User: My target is a tetratricopeptide repeat protein from Gammaproteobacteria, possibly a single domain of it. Where does my nanobody sit on it?

Target: MKTLFIALSTLTFSLAQAATIEQIDAAANTMDLKQLTVYAAENPADYNKAYASYRLSIVAGLTGQRDQAEQALDLAQSVLEQLTTAQPQADHLALLSSVYGMQIGNNPIKGALYGPKAGKAIQQATELEPANPRVSLIKAITAYNTPAVFGGSKQSAVELSSKAIELYAEPCQQICWGHAEAYTWRGLAKQELGDKAGAIADWTKAVEVEPSYGWAKFLLTQQQSYSQNR

Starting nanobody: DVQLVESGGGLVQAGGSLGLSCAASGTISKNNYMGWYRQAPGKQREMVATSTRDGSTYYADSAKGRFTISRDNAKNTVYLQMNSLKPEDTAVYYCNYHRSSGYPPSKDYWGQGTQVTVSS

Modelled complex:
Amino acid sequence: MKTLFIALSTLTFSLAQAATIEQIDAAANTMDLKQLTVYAAENPADYNKAYASYRLSIVAGLTGQRDQAEQALDLAQSVLEQLTTAQPQADHLALLSSVYGMQIGNNPIKGALYGPKAGKAIQQATELEPANPRVSLIKAITAYNTPAVFGGSKQSAVELSSKAIELYAEPCQQICWGHAEAYTWRGLAKQELGDKAGAIADWTKAVEVEPSYGWAKFLLTQQQSYSQNR
Amino acid sequence: DVQLVESGGGLVQAGGSLGLSCAASGTISKNNYMGWYRQAPGKQREMVATSTRDGSTYYADSAKGRFTISRDNAKNTVYLQMNSLKPEDTAVYYCNYHRSSGYPPSKDYWGQGTQVTVSS
Repeated sequence: MKTLFIALSTLTFSLAQAATIEQIDAAANTMDLKQLTVYAAENPADYNKAYASYRLSIVAGLTGQRDQAEQALDLAQSVLEQLTTAQPQADHLALLSSVYGMQIGNNPIKGALYGPKAGKAIQQATELEPANPRVSLIKAITAYNTPAVFGGSKQSAVELSSKAIELYAEPCQQICWGHAEAYTWRGLAKQELGDKAGAIADWTKAVEVEPSYGWAKFLLTQQQSYSQNR
Repeated sequence: DVQLVESGGGLVQAGGSLGLSCAASGTISKNNYMGWYRQAPGKQREMVATSTRDGSTYYADSAKGRFTISRDNAKNTVYLQMNSLKPEDTAVYYCNYHRSSGYPPSKDYWGQGTQVTVSS
């Protein structure tokens, strides 16, 4: 009695490759929710996972996916808290400060909990790397989005984004994001201060620095369809 | 997308009282701050009082003890009761609506302003 066994070996070859900052930015620049979801889920628990989750939270929030936005923001927070507990680095602390700021922006009741944490994180990031352009950029974003009663200022946002832009003139080493964003936030701050020409110039610079930068392109398109004298 | 209508300004004698009102309409977010700012001629606009949606209040030092901010969330209306008015309170008073956002950017909306004049 000869039994023929056909061994069907399924050779599954999986190349699990962590998404780069550039790949995450490309997905964010095109509002690619599906791709950002993949990057946030599949990256190892490092800075790039936190960054993908951070960008996913923004894109999901802008597209009305509130539950996904909240989950992605919580994931970014959890990963960054783990990273900063063992070995604090300026880029980890700065992004964590921005994540705490977004928690407050989504639910202002959290201000008492996350306000001090955001302040401590960005202060420590500044002490570690005072010349880090992303630290200055995140300070600018915070100054822009914080109500004046709590120390926010559009003038401070212009000054801090200008400092970031100067620091972005030096070549990036490892973590390479935010150059076009710094111009974009400065333009937004200038617009709120009544400097429309300065805003358009800054958004134009953002597209020159990063031709695929969707946010600045969107802002410029809205200005082209709008009469100045209203 | 948010329109603000102020009312209640006018002329009052020093030591008098005046109430301001501001109604917000349009697309009203869940996360907002409403308040009052003022601008005297030749000066920068300054915060007078701010109220959060959950009822927390914040005052400039010049307003503490004299001014009271309150709000009616059902009507999306904020009120400023101003007592013990002084000539230095003379300014255009602007209603502010600050849309808080976790997904940048936040947005500020301003009323047209209402004149408050305090005579001696």

Reply: The modelled site includes a helical patch around target Ile58, Gly61 and Met102, a stretch from Gly105 to Ile109, and a hydrophobic loop bearing Pro147, Val149 and Phe150. Target Tyr144, Asn145, Trp185, Trp215 and the charged Lys154 and Glu192 also take part. All structures and binding outcomes here are computed, not measured. Numbering is sequential along each chain, not by an antibody scheme.

User: Binder Tyr58 in CDR2 rests on target Val149 and Phe150, and binder Lys107 in CDR3 forms a salt bridge with target Glu192. Hypothetically, would p.Tyr58Leu with p.Lys107Glu make binding worse or better?

Reply: Worse, by prediction, so the starting design remains the current lead. No reliable pose emerges. Placing an acid near target Glu192 or losing the aromatic ring could each be responsible.

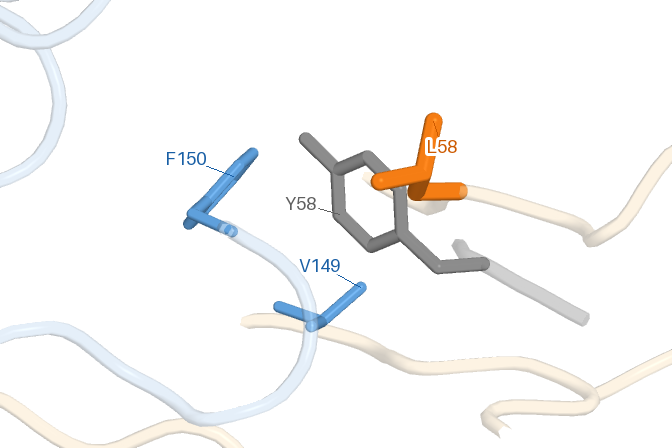
Binder p.Tyr58Leu beside target Val149 and Phe150, with the old side chain gray, the new one orange and target residues blue. In every panel, a dashed line is a polar contact in that particular model; the text counts only contacts that most of the models share.

User: Binder Tyr33 in CDR1 lies against target Pro147 and Phe150, while binder Ser106 hydrogen-bonds to target Asn145. Do p.Tyr33Phe and p.Ser106Lys make it stick better?

Reply: No, predicted binding is far worse, with no dependable placement. Both edits remove hydroxyls, and lysine may be too long for the serine's niche.

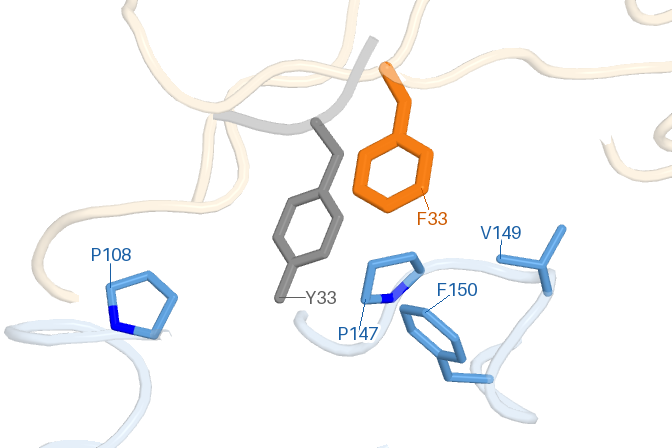
Binder p.Tyr33Phe near target Pro108, Pro147 and Phe150.

User: Binder Gly102 grazes target Met102, Gly105 and Asn106; binder Pro105 nestles among target Tyr144, Trp185, Leu188 and Trp215; binder Lys107 pairs with target Glu192. Would p.Gly102Asn, p.Pro105Lys and p.Lys107Arg together outcompete the current lead?

Reply: No, that variant is predicted to lose, and its pose is uncertain. Arginine preserves the charge, but lysine may suit proline's hydrophobic pocket poorly.

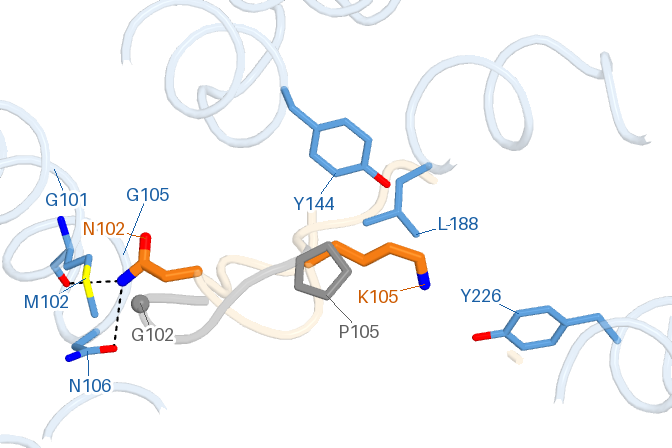
Binder p.Pro105Lys and p.Gly102Asn near target Asn106, Tyr144 and Leu188.

User: Binder Ser100 brushes target Gly105 and Pro108. Binder Tyr103 covers the helical patch and hydrogen-bonds to target Asn106. Should p.Ser100Val with p.Tyr103Leu count as a gain-of-binding variant?

Reply: No, it shows a large computed loss and no trustworthy pose. Leucine may cover the patch less well than a flat ring, though valine could also contribute.

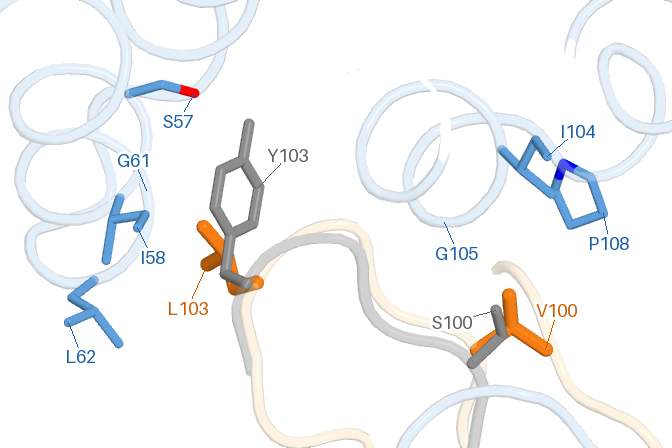
Binder p.Tyr103Leu and p.Ser100Val near target Ile58, Gly61 and Gly105.

User: Binder Asp54 just reaches target Ile109, and binder Tyr58 meets target Val149 and Phe150. Can I order p.Asp54Ser with p.Tyr58Leu without losing binding?

Reply: No, binding is expected to drop, and the contacts are unresolved. Both trials containing Leu58 lose, hinting that the target loop prefers an aromatic partner, although neither isolates that edit.

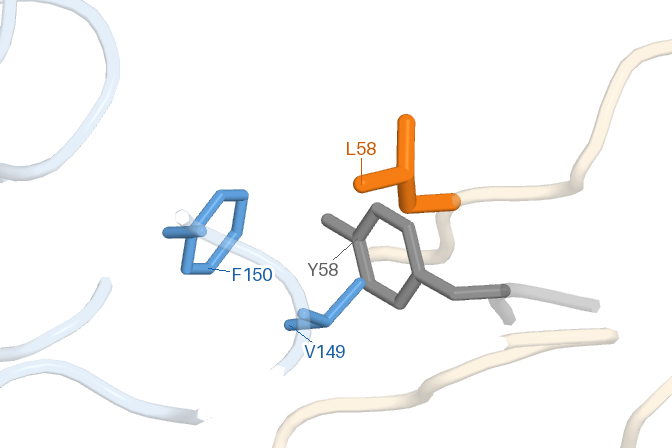
Binder p.Tyr58Leu beside target Val149 and Phe150.

User: Binder Arg53 has no stable contact, while binder Tyr103 engages the helical patch and target Asn106. Imagine changing only p.Arg53Ser and p.Tyr103Phe. How would affinity compare?

Reply: Predicted affinity is higher, and this becomes the current lead. Binder Ser53 also lacks a steady partner. Phe103 gives up the hydrogen bond and lies against target Ile58, Leu62, Trp185 and Trp215. Those nonpolar surroundings may favor a plain ring, but removing arginine could matter too.

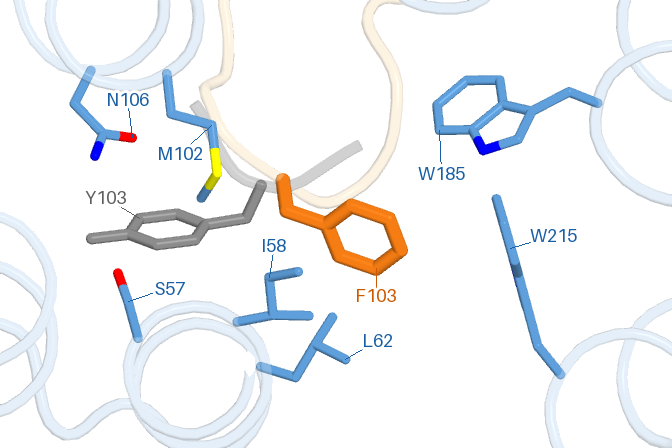
Binder p.Tyr103Phe among target Ile58, Leu62, Trp185 and Trp215.

User: Binder Asn31 bonds to target Asn106's backbone and touches target Pro108; binder Ser100 now bonds to target Gly105's backbone. Would p.Asn31Ser with p.Ser100Thr be worse or better?

Reply: Worse, in the prediction. Ser31 retains only the proline contact, and Thr100 merely skims target Gly105 and Pro108. Binder Ser101 also loses its backbone bond, and Phe103 shifts. The missing hydrogen bonds plausibly explain the decline.

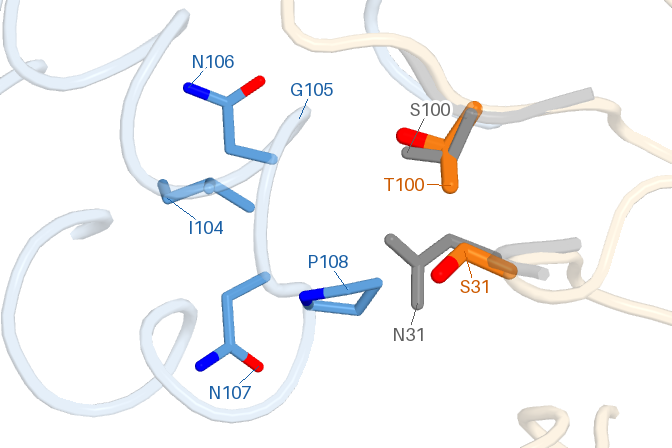
Binder p.Asn31Ser and p.Ser100Thr near target Gly105, Asn106 and Pro108.

User: Binder Tyr58 contacts target Val149 and Phe150, binder Ser101 bonds backbone to backbone with target Gly105, and binder Pro104 grazes target Leu62. Do p.Tyr58Phe, p.Ser101Asn and p.Pro104Lys help it stick?

Reply: Yes, predicted binding improves, and all three enter the current lead. Phe58 keeps target Phe150, Asn101 brushes target Gly105 and Asn106, and Lys104 skims target Leu62 and Asn145. Binder Phe103 trades target Leu62 and the tryptophans for Ser57 and Gly61. That reseating may help, but the edited residues' own contacts do not explain the gain.

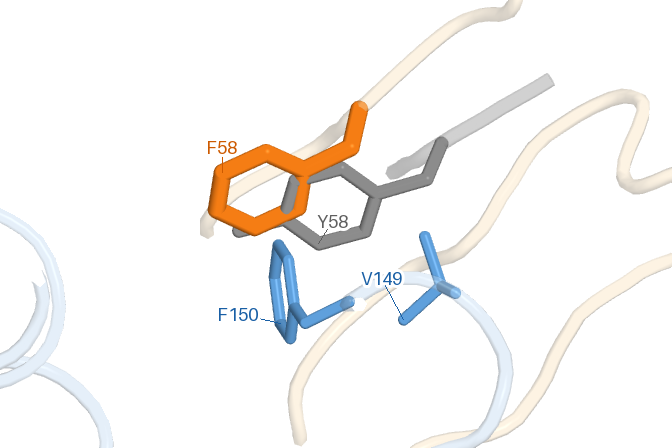
Binder p.Tyr58Phe beside target Val149 and Phe150.

User: Binder Asn31 still holds target Asn106's backbone and Pro108, while binder Arg99 has no lasting contact. Is p.Asn31Ser with p.Arg99Lys a gain-of-binding variant?

Reply: Yes, it gains predicted binding and becomes the current lead. Ser31 keeps both contacts this time, Lys99 has no steady partner, and binder Ser106 gains a hydrogen bond to target Asn145, which may help. Ser31 appears in both a loss and a gain, so its context seems to matter.

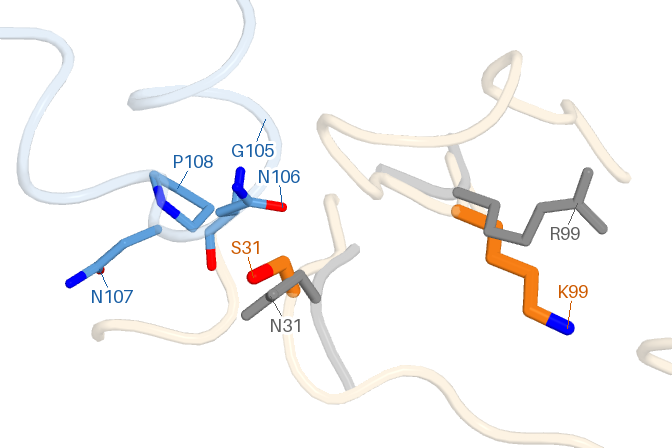
Binder p.Asn31Ser and p.Arg99Lys with target Asn106 and Pro108.

User: Binder Asn32 makes no stable contact, Tyr33 touches target Pro108, Pro147 and Phe150, and binder Ser106 bonds to target Asn145 and Tyr144's backbone. Would p.Asn32Met, p.Tyr33Ser and p.Ser106Gly together outcompete the current lead?

Reply: No, they are predicted to lose by a wide margin, without a settled pose. Stripping away both the ring and serine's side chain probably weakens separate anchors.

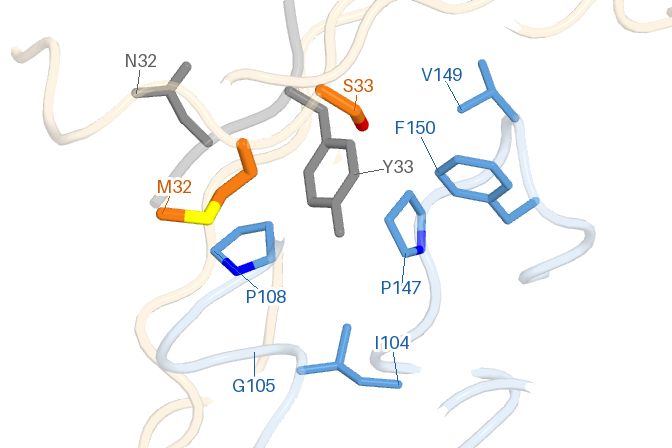
Binder p.Tyr33Ser and p.Asn32Met near target Pro108, Pro147 and Phe150.

User: Binder Ser100 bonds to target Gly105's backbone, and binder Asn101 lightly touches target Gly105 and Asn106. Can I order p.Ser100Gly with p.Asn101Ser without worrying about binding?

Reply: No, expected binding drops sharply. Gly100 only grazes target Gly105, although binder Ser101 gains a backbone bond with target Asn106 and touches Asn145. Binder Ser31 loses its hydrogen bond, and Tyr33 leaves target Pro108. The Ser100 hydroxyl may help hold this region in register.

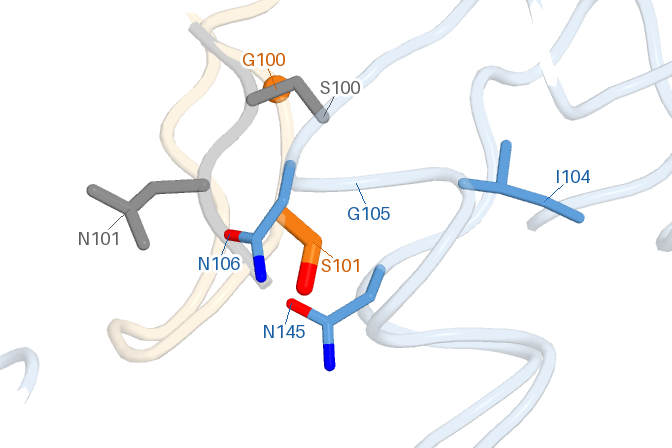
Binder p.Asn101Ser and p.Ser100Gly near target Gly105, Asn106 and Asn145.

User: Binder Asn101 skims target Gly105 and Asn106, binder Gly102's backbone bonds to that asparagine, and Phe103 fills the helical patch. How would affinity compare with p.Asn101His, p.Gly102Val and p.Phe103Ile?

Reply: Modelled affinity is far lower, with no credible placement. Branched side chains may crowd the loop where glycine fits and substitute poorly for the flat ring.

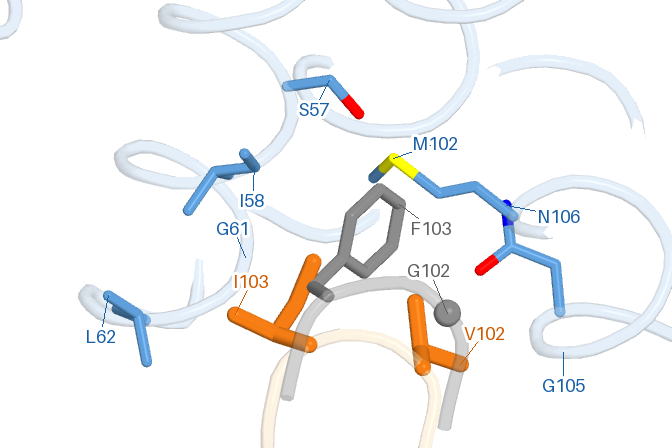
Binder p.Phe103Ile and p.Gly102Val near target Ile58, Gly61 and Asn106.

User: Binder Lys30 has no steady partner, Ser31 holds target Asn106's backbone and Pro108, and binder Tyr33 spans target Pro108, Pro147 and Phe150. Would p.Lys30Arg, p.Ser31Asn and p.Tyr33Arg make binding worse or better?

Reply: Far worse, as computed. Asn31 preserves serine's contacts, but Arg33 keeps only target Phe150, and binder Arg30 approaches target Arg66. Binder Tyr37, Thr50 and His98 also lose contacts around the hydrophobic loop. Lost packing and charge repulsion are plausible causes.

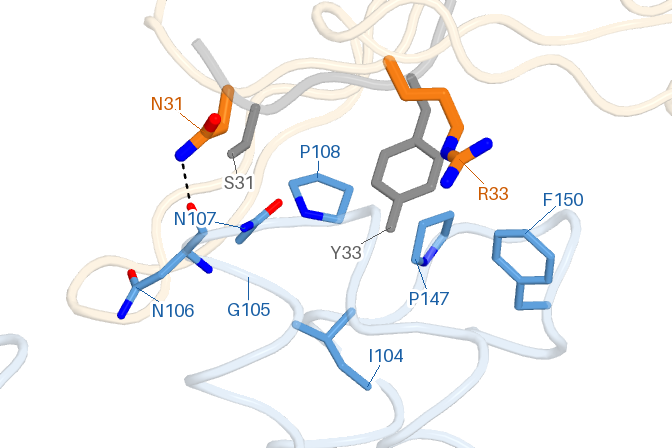
Binder p.Tyr33Arg and p.Ser31Asn near target Asn106, Pro108, Pro147 and Phe150.

User: Binder Ser53 brushes target Pro108, and binder Phe103 sits across the helical patch. Do p.Ser53Pro and p.Phe103Asn make it stick better?

Reply: No, predicted binding worsens. Pro53 settles against target Pro108, while binder Asn103 bonds to target Ser57's backbone and touches Gly61. Binder Ser31 and Ser100 lose their hydrogen bonds. A small polar group probably cannot replace the ring's broad coverage.

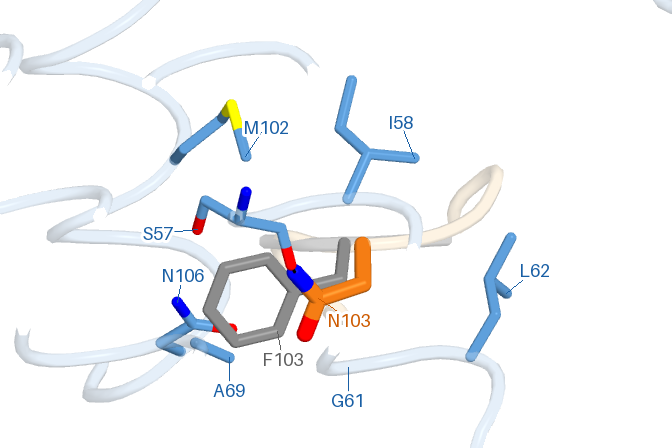
Binder p.Phe103Asn among target Ser57, Ile58, Gly61 and Met102.

User: Binder Ser100 bonds to target Gly105, binder Pro105 occupies the tryptophan-lined pocket, and Ser106 bonds to target Tyr144 and Asn145. Should p.Ser100Tyr, p.Pro105Leu and p.Ser106Trp count as a gain of binding?

Reply: No, the predicted loss is large, and no pose is convincing. Each edit enlarges a closely engaged residue, so crowding is a reasonable guess.

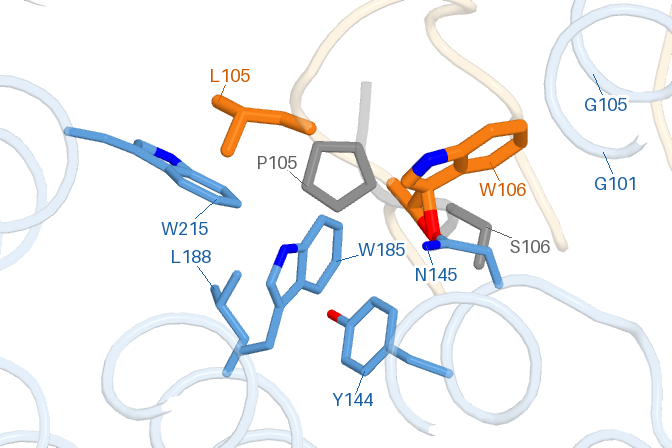
Binder p.Ser106Trp and p.Pro105Leu near target Tyr144, Asn145, Trp185 and Trp215.

User: Binder Asn32 lacks a stable contact, and Tyr33 rests on target Pro108, Pro147 and Phe150. Would p.Asn32Ser with p.Tyr33Phe outcompete the current lead?

Reply: No, it is expected to lose. Phe33 keeps the same partners, but binder Ser31 and Ser100 lose their hydrogen bonds, and Asp54 stops packing against target Ile109. The effect looks indirect and could come from either edit.

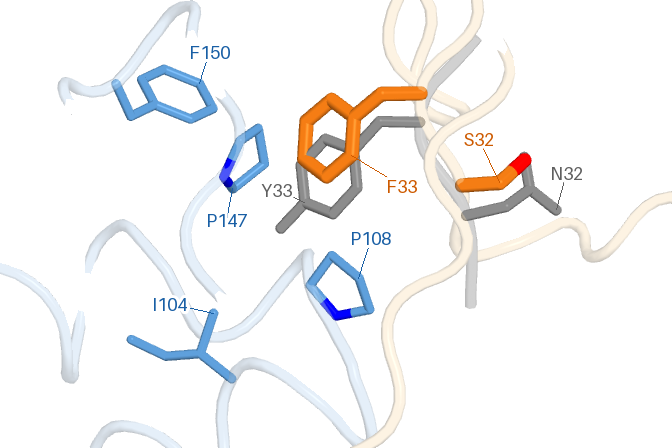
Binder p.Tyr33Phe and p.Asn32Ser near target Pro108, Pro147 and Phe150.

User: Binder Ser31 holds target Asn106's backbone and Pro108, binder Thr52 grazes that proline, and Asn101 skims target Gly105 and Asn106. Can I order p.Ser31Asp, p.Thr52His and p.Asn101Phe without losing binding?

Reply: No, predicted binding falls steeply. Asp31 keeps the proline contact but not the hydrogen bond, His52 has no steady partner, and Phe101 only brushes target Gly105. Binder Tyr33, Asp54 and His98 lose contacts, and Asp108 nears the like-charged target Glu192. These changes seem to outweigh new packing by binder Phe58 and Phe103.

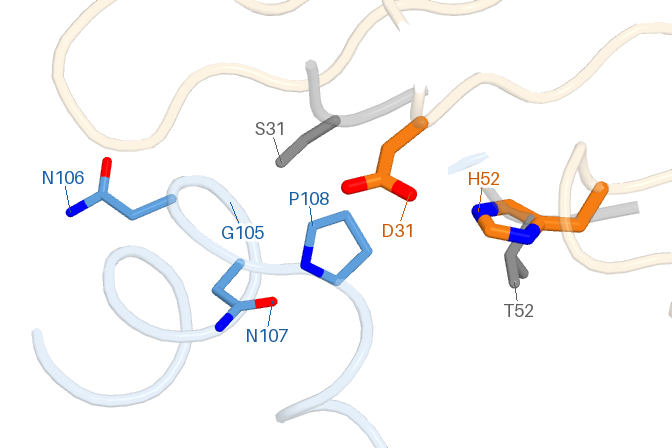
Binder p.Ser31Asp and p.Thr52His with target Asn106 and Pro108.

User: Which design is best overall?

Reply: The current lead, carrying p.Asn31Ser, p.Arg53Ser, p.Tyr58Phe, p.Arg99Lys, p.Ser101Asn, p.Tyr103Phe and p.Pro104Lys. Its interface is confidently modelled, and its predicted binding is far better than the starting design's.

Final nanobody: DVQLVESGGGLVQAGGSLGLSCAASGTISKSNYMGWYRQAPGKQREMVATSTSDGSTFYADSAKGRFTISRDNAKNTVYLQMNSLKPEDTAVYYCNYHKSNGFKPSKDYWGQGTQVTVSS

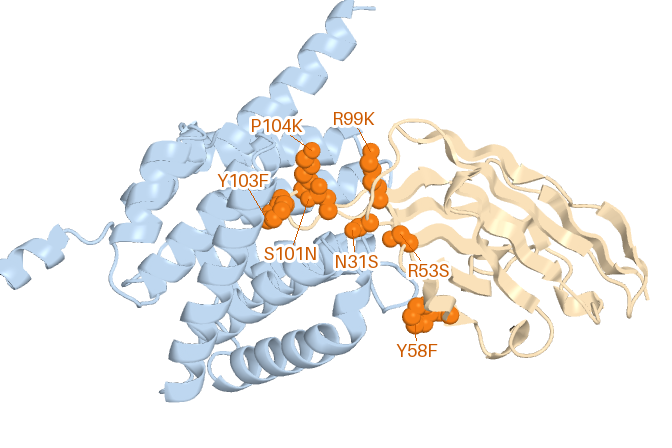
The whole final complex, with the target pale blue, the binder pale orange and side chains that differ from the start as orange spheres.

User: What does this target want from a binder?

Reply: Every trial combines edits, so preferences at single positions are inferences. The predictions favor aromatic rings on the hydrophobic surfaces: binder Phe103 on the helical patch, binder Tyr33 across target Pro108, Pro147 and Phe150, and a ring at binder position 58 against target Phe150.

They also favor compact residues where the chains meet closely. Binder Ser31, Ser100 and Gly102 hydrogen-bond along target Gly105 and Asn106, binder Pro105 fits the tryptophan-lined pocket, and binder Ser106 bonds to target Tyr144 and Asn145. Binder Lys107 and Asp108 supply opposite charges for target Glu192 and Lys154.

The predictions leave some room for change at loosely engaged binder positions such as 53, 99 and 104. They disfavor replacing the rings with nonaromatic side chains, enlarging the compact CDR3 residues, removing the hydroxyls at binder positions 33, 100 and 106, and bringing like charges together.